# Reading the interface of a minibinder against a YopX family protein

The starting design is an 87-residue minibinder that rests two helices against a YopX family protein from Paenibacillus oleatilyticus. All structures and binding outcomes here are computed, not measured.

Target sequence: MRDYKFRGRRVDNNEWVYGNVLQTGYGTYIIPYQEYAGRLPQIKVHPETVGQYTGLRDSKRTKEYPNGQEIYGGDIFPPGTRTRGEVQIVCYDLELAKYKSVPLSLYNSNAGDGGWTGYSLNPYSEVIGNVWEHPHLLEEAKSQ

Starting design: SERARRRAERRAFRRAVKAAVDRVAEEGGEASGEVPAPDFAEYKARLDVLADEFAEELGVEVDAELTEVEPGKARFRIRLIRRRPRR

In silico complex, binder last:
Amino acid sequence: MRDYKFRGRRVDNNEWVYGNVLQTGYGTYIIPYQEYAGRLPQIKVHPETVGQYTGLRDSKRTKEYPNGQEIYGGDIFPPGTRTRGEVQIVCYDLELAKYKSVPLSLYNSNAGDGGWTGYSLNPYSEVIGNVWEHPHLLEEAKSQ
Amino acid sequence: SERARRRAERRAFRRAVKAAVDRVAEEGGEASGEVPAPDFAEYKARLDVLADEFAEELGVEVDAELTEVEPGKARFRIRLIRRRPRR
Repeated sequence: MRDYKFRGRRVDNNEWVYGNVLQTGYGTYIIPYQEYAGRLPQIKVHPETVGQYTGLRDSKRTKEYPNGQEIYGGDIFPPGTRTRGEVQIVCYDLELAKYKSVPLSLYNSNAGDGGWTGYSLNPYSEVIGNVWEHPHLLEEAKSQ
Repeated sequence: SERARRRAERRAFRRAVKAAVDRVAEEGGEASGEVPAPDFAEYKARLDVLADEFAEELGVEVDAELTEVEPGKARFRIRLIRRRPRR
């Protein structure tokens, strides 16, 4: 069964929080699991930072990540052979109802349009960042 | 609206490229079509990704080319290079 997991950056400190998502007319919240009897805090997040767990883990294998890192919307993969010098961004393609690995040039062309041209998501690589914490990865390499 | 028009054009382009790749994978040779391409550089990048992805799904290798016919319109060409054995 696929886990229902989301993340968002807290409005109060910009740290990530993980859990269920609650979208209301008053804002967007993440509801983490809390062990205390029945109390579930609702942590307000910046709605534009909300990402969904894709259900896939990457190929990283360490003691911290024995089964790989969870791949979320907005995550960044390093340049691959097919993309020759372009990082790839994990985007949800509303037109095909699937996650895609979108080369940077096409990510920039389609920003905010909802339809993505990209490769099928492939977890054989390792997540190197995300568009919110690592905006420097979205800059083209400059030659002198 | 202009956003809706651009989305429709991109969707139609995807369908046209898919049909062309399907055709050459089955019949060999090449297939082509003329399509709206409001931004030639963008549509060239789109063609490259779409052709690679669709060809991979079918176990074939194709060559894809986009040529500008006039401002805002382009012609794509898909040509079968080889079929990869499966099963």

On the binder's first helix, Arg3, Arg7 and Arg10 form salt bridges with target Asp113, and Arg11 pairs with target Glu95. On its second helix, Glu42, Ala45, Arg46, Val49, Leu50 and Glu53 cover a surface running from the target's helical Leu106 and Ser109 to its loop at Thr117 through Ser120. Each candidate is made from, and compared with, the working design, meaning the best so far.

## Ala45Gly and Val49Leu

Problem: Would the Ala45Gly, Val49Leu candidate be a stronger or a weaker binder?

Solution: Much weaker, the prediction suggests. Binder Ala45 and Val49 both lie against target Leu106, with Val49 also meeting the loop. The candidate has no reliable placement. Glycine may loosen the helix, or leucine may crowd the site.

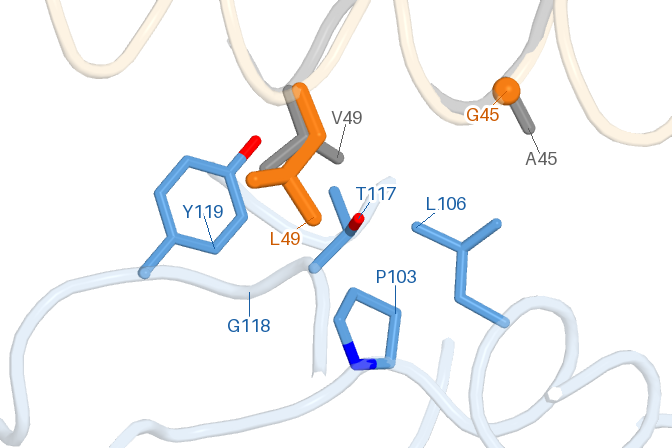
Val49Leu and Ala45Gly, with old side chains in gray, new ones in orange, and target residues including Leu106 and Tyr119 in blue. The close-ups each come from a single predicted structure, whose polar contacts are dashed; the discussion ignores those that don't recur across predictions.

## Arg46Glu and Glu53Lys

Problem: Briefly, what is the expected effect of Arg46Glu with Glu53Lys?

Solution: They are expected to diminish binding greatly. Binder Arg46 hydrogen-bonds to target Asn110 and Thr117, and binder Glu53 to target Ser120. With both charges reversed, no convincing complex emerges, perhaps partly because lysine cannot accept hydrogen bonds as glutamate does.

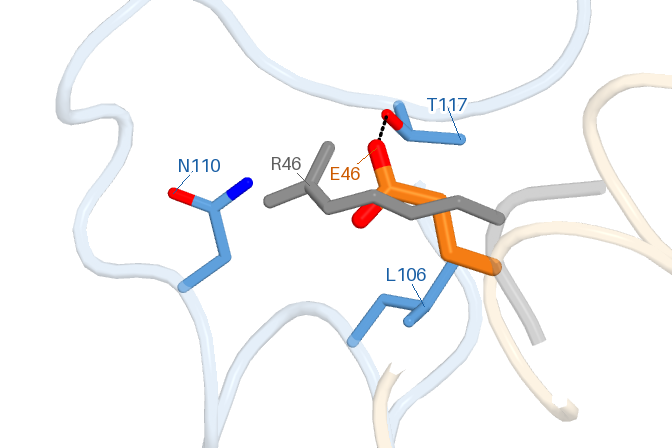
Arg46Glu beside target Leu106, Asn110 and Thr117.

## Ala45Gly and Glu53Arg

Problem: Which way does predicted affinity move with Ala45Gly and Glu53Arg?

Solution: Downward. The mutations remove the methyl group touching target Leu106 and the carboxylate bonding to target Ser120. Either loss could matter, but the candidate's position is too uncertain to reveal new contacts.

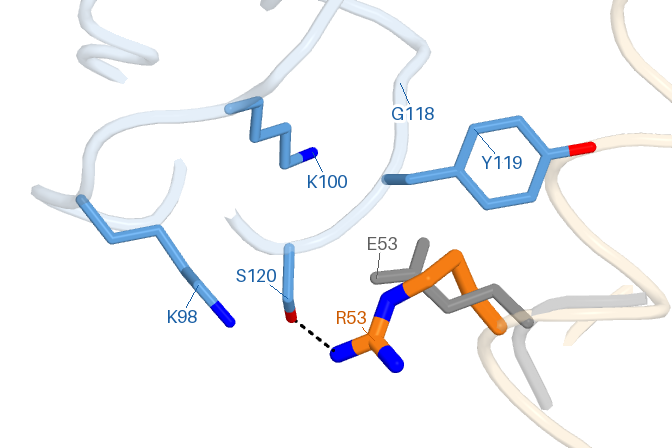
Glu53Arg with target Lys98, Lys100, Tyr119 and Ser120.

## Arg3Lys and Arg46Gln

Problem: True or false: with Arg3Lys and Arg46Gln, the candidate binds less well than the working design.

Solution: False; it is predicted to bind better. Binder Lys3 rests against target Asp113, without arginine's salt bridge or its bond to target Gly112. Binder Gln46 keeps the hydrogen bond to target Thr117 but leaves Leu106 and Asn110. Binder Arg14 also bonds to that threonine and escapes the like charge of target Lys100, which may help. Both mutations carry forward.

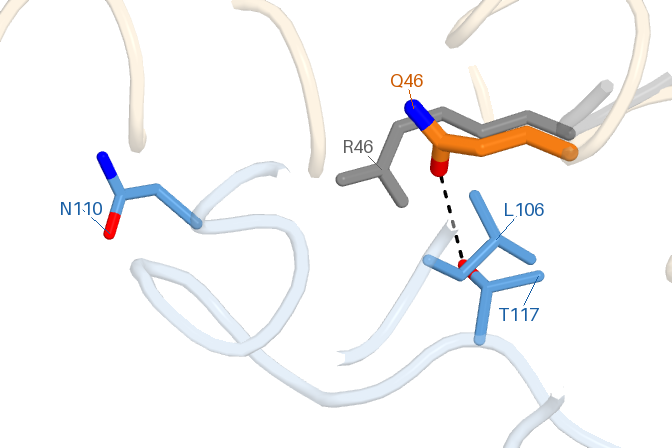
Arg46Gln among target Leu106, Asn110 and Thr117.

## Arg11Ile and Glu53Ala

Problem: Suppose Arg11Ile and Glu53Ala are present. Is this a poorer binder?

Solution: Yes, a far poorer one, as modelled. Binder Ile11 only grazes target Glu95, arginine's salt-bridge partner. Binder Ala53 still touches target Tyr119 but loses glutamate's bonds to target Ser120 and Arg82. Nonpolar side chains probably leave these polar partners unsatisfied.

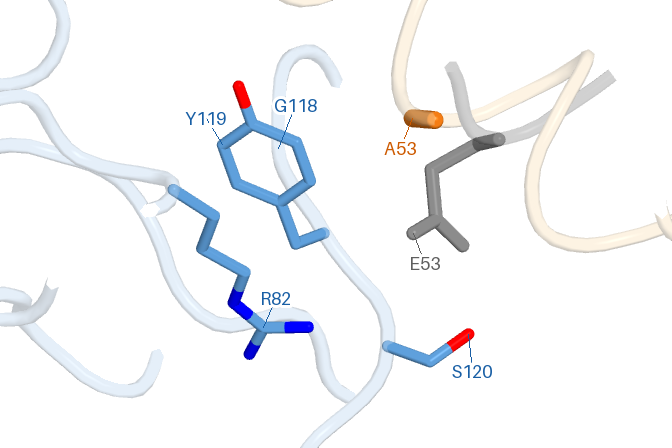
Glu53Ala facing target Arg82, Tyr119 and Ser120.

## Val49Phe

Problem: Does Val49Phe weaken binding?

Solution: Yes, predicted binding falls sharply. Binder Val49 nestles against target Thr117, Gly118 and Tyr119, whereas the candidate finds no dependable fit. The aromatic ring is probably too bulky for this spot.

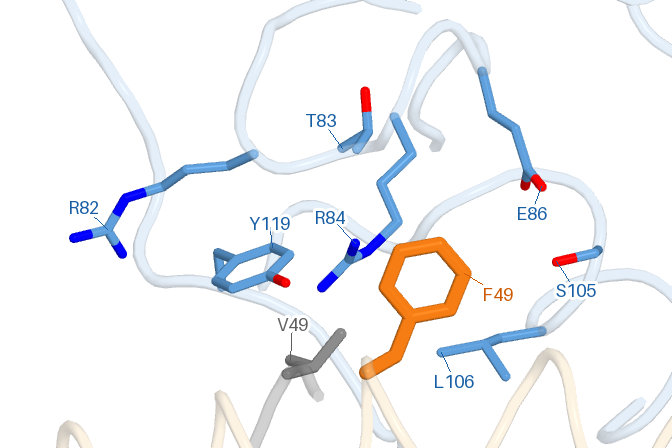
Val49Phe with target residues including Arg84, Leu106 and Tyr119.

## Arg7Glu and Glu42Met

Problem: Would Arg7Glu with Glu42Met make a stronger or a weaker binder?

Solution: A far weaker one, by prediction. Binder Arg7 lies against target Asp113 and Gly114, and binder Glu42 against target Ser109. The candidate cannot be placed with confidence. Repulsion between the new glutamate and target Asp113 is plausible, though methionine's share is unknown.

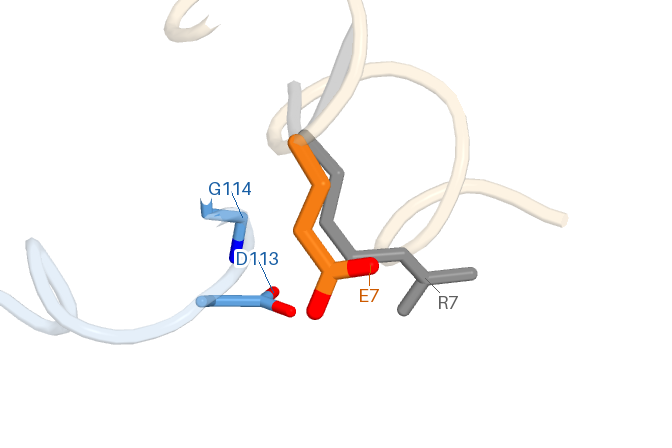
Arg7Glu, laid onto the earlier design's pose, near target Asp113 and Gly114.

## Val49Ala and Glu53Asp

Problem: What effect on binding is expected from Val49Ala with Glu53Asp?

Solution: They are expected to diminish it. Binder Ala49 retains target Gly118 and Tyr119 but no longer reaches Thr117. Binder Asp53 trades target Arg82 for Lys98 and Lys100, and still bonds to Ser120, though not to its backbone. The shorter side chains seem to hold the loop less fully.

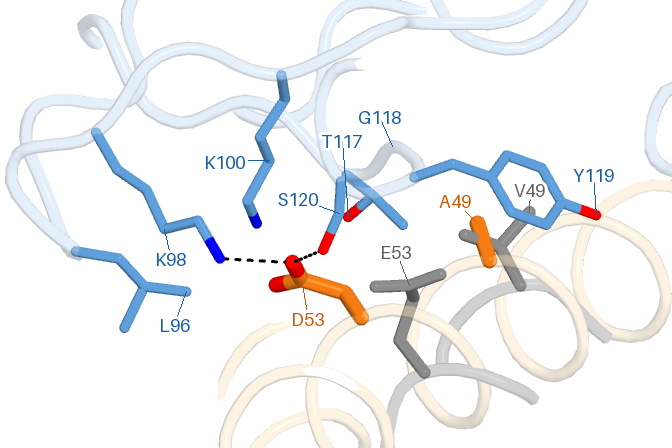
Glu53Asp and Val49Ala with target Lys98, Lys100 and Thr117 through Ser120.

## Lys3Ala and Pro85Arg

Problem: In which direction does affinity move with Lys3Ala and Pro85Arg?

Solution: Nowhere much; computed affinity stays about level. Binder position 3 gives up its contact with target Asp113, and position 85 makes no lasting contact before or after. Lys3 therefore appears to contribute little.

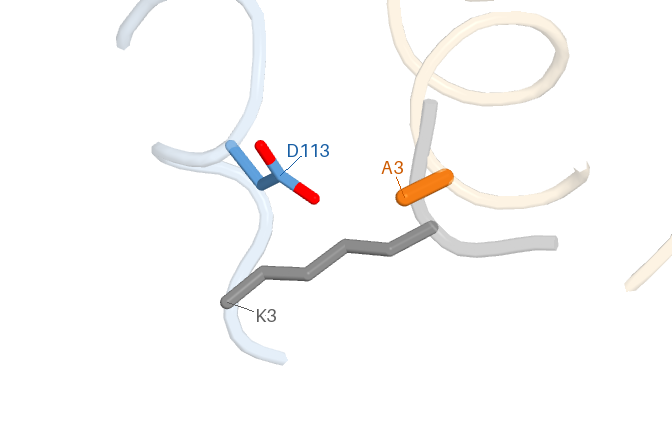
Lys3Ala next to target Asp113.

## Glu42Ile

Problem: True or false: with Glu42Ile, the candidate no longer binds as well as the working design.

Solution: False; its predicted binding improves. Binder Ile42 touches target Ser109, as glutamate does, but may be cheaper to shield from water because it is uncharged. The binder also shifts, and its Arg10 gains salt bridges to target Glu95 and Asp113, while hydrogen bonds to target Thr117 disappear. Ile42 joins the working design.

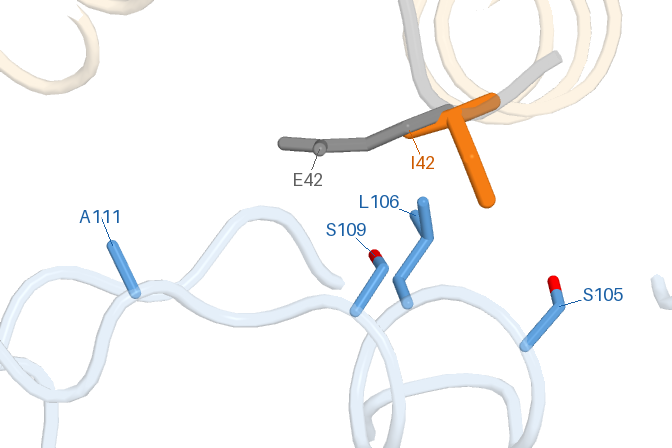
Glu42Ile alongside target Ser105, Leu106, Ser109 and Ala111.

## Ala45Lys

Problem: Suppose Ala45Lys is introduced. Would the binder become poorer?

Solution: Yes, it is predicted to be poorer. Binder Ala45 touches only target Leu106. Lysine keeps that contact and adds packing with target Pro103, a salt bridge to Glu86 and a hydrogen bond to the Thr83 backbone. These gains do not explain the decline.

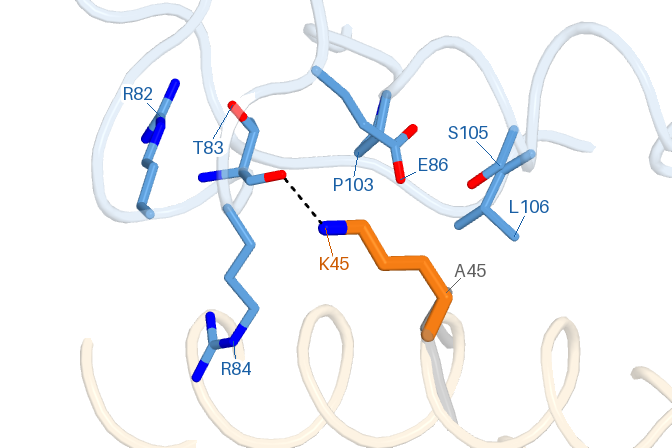
Ala45Lys amid target Thr83, Glu86, Pro103 and Leu106.

## Arg11Ala and Gln46Glu

Problem: Do Arg11Ala and Gln46Glu weaken binding?

Solution: Yes, in the prediction they do. Binder Glu46 sits against target Leu106 and Thr117 just as glutamine does, but target Glu95 loses its salt bridges to binder positions 10 and 11. That loss may be responsible, as may the added negative charge.

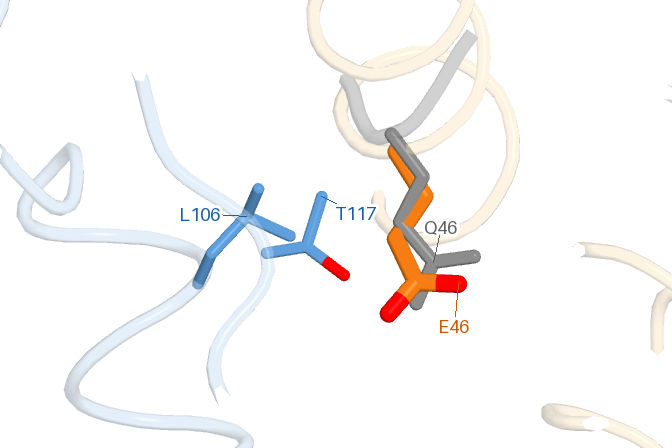
Gln46Glu beside target Leu106 and Thr117.

## Arg14Gln and Gly33Ala

Problem: Would the Arg14Gln, Gly33Ala candidate bind more strongly or more weakly?

Solution: More strongly, the computation suggests. In the working design, binder Arg14 is again near target Lys100, and neutral glutamine may relieve the repulsion. Ala33 might steady its binder strand. Neither new residue holds a target contact, and their effects cannot be separated. Both are kept.

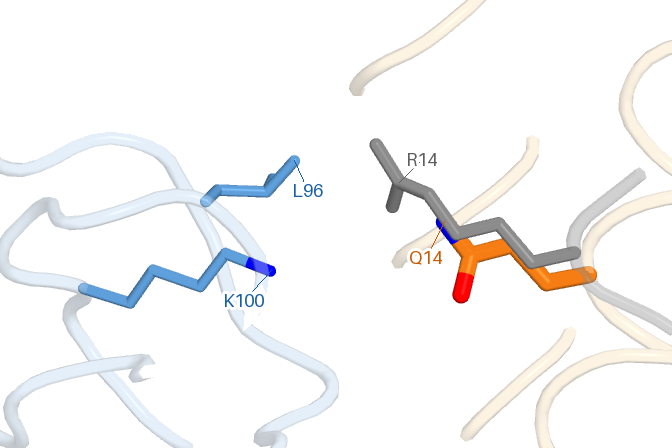
Arg14Gln near target Leu96 and Lys100.

## Arg7Leu and Val49Lys

Problem: In short, what should Arg7Leu with Val49Lys do to binding?

Solution: They are expected to diminish it severely. Binder Arg7 meets target Asp113, and binder Val49 sits against target Pro103 and the loop. No trustworthy arrangement emerges for the candidate. Removing a positive charge beside an acid and forcing one into a snug site could both be costly.

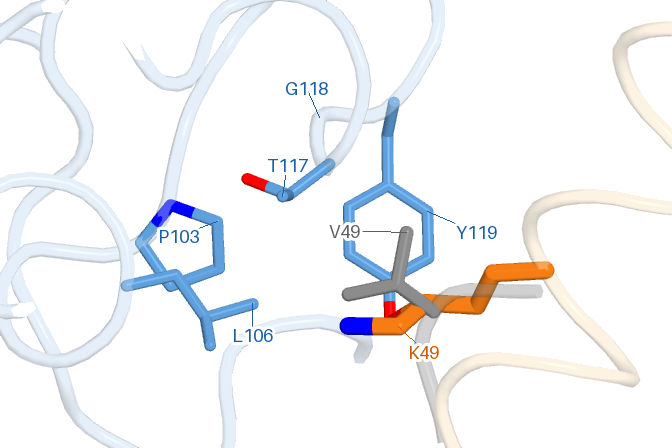
Val49Lys with target Pro103, Leu106 and Thr117 through Tyr119.

## Val49Trp and Glu53Thr

Problem: Where does modelled affinity go with Val49Trp and Glu53Thr?

Solution: Steeply downward. The binder sits differently, with its Trp49 leaving target Thr117 and Gly118 and reaching Thr83, Arg84 and Ser105. Binder Thr53 bonds to target Thr117 in place of Arg82 and Ser120. The large ring may push the helix out of its preferred seat.

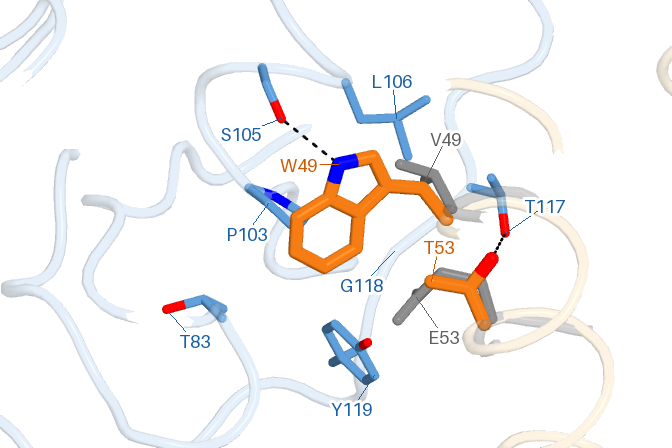
Val49Trp and Glu53Thr, with the old binder laid onto the new pose, near target Thr83, Ser105, Thr117 and Tyr119.

## Lys3Arg and Gln46Arg

Problem: True or false: Lys3Arg with Gln46Arg leaves binding weaker than in the working design.

Solution: False; predicted binding is about as good. Binder Arg3 bonds to the target Gly112 backbone in place of lysine's packing, and binder Arg46 keeps glutamine's contacts with target Leu106 and Thr117. The earlier advantage of lysine and glutamine apparently depends on the surrounding design. The working design is unchanged.

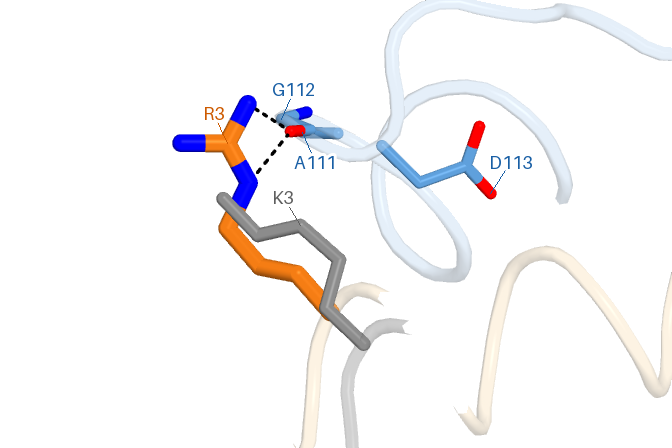
Lys3Arg by target Ala111, Gly112 and Asp113.

## What this target wants from a binder

The best design carries Arg3Lys, Arg14Gln, Gly33Ala, Glu42Ile and Arg46Gln. It is predicted to bind far better than the start, with a confidently modelled interface.

Final design: SEKARRRAERRAFQRAVKAAVDRVAEEGGEASAEVPAPDFAIYKAQLDVLADEFAEELGVEVDAELTEVEPGKARFRIRLIRRRPRR

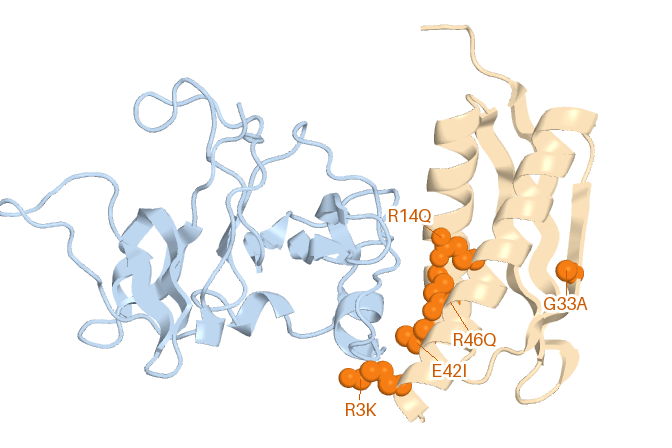
The final complex, with the target pale blue, the binder pale orange and side chains that differ from the start as orange spheres.

On the binder's first helix, the predictions favor arginines at 7, 10 and 11, facing the target's acidic Glu95 and Asp113. Binder position 3 looks tolerant, and a neutral residue at 14 may suit the nearby target Lys100.

On the second helix, they favor a close fit: hydrophobic Ile42 against target Ser105 and Ser109, small Ala45 against target Leu106, and compact Val49 against target Pro103 and Thr117 through Tyr119. Binder position 46 accepts glutamine or arginine. Glutamate at 53 has the reach and charge to engage both target Arg82 and Ser120.

The predictions argue against phenylalanine at 49 and lysine at 45, each tested alone. Every other candidate that replaces binder Arg7, Arg11, Ala45, Val49 or Glu53 also fares worse, so these residues look worth preserving, although that evidence comes from paired mutations.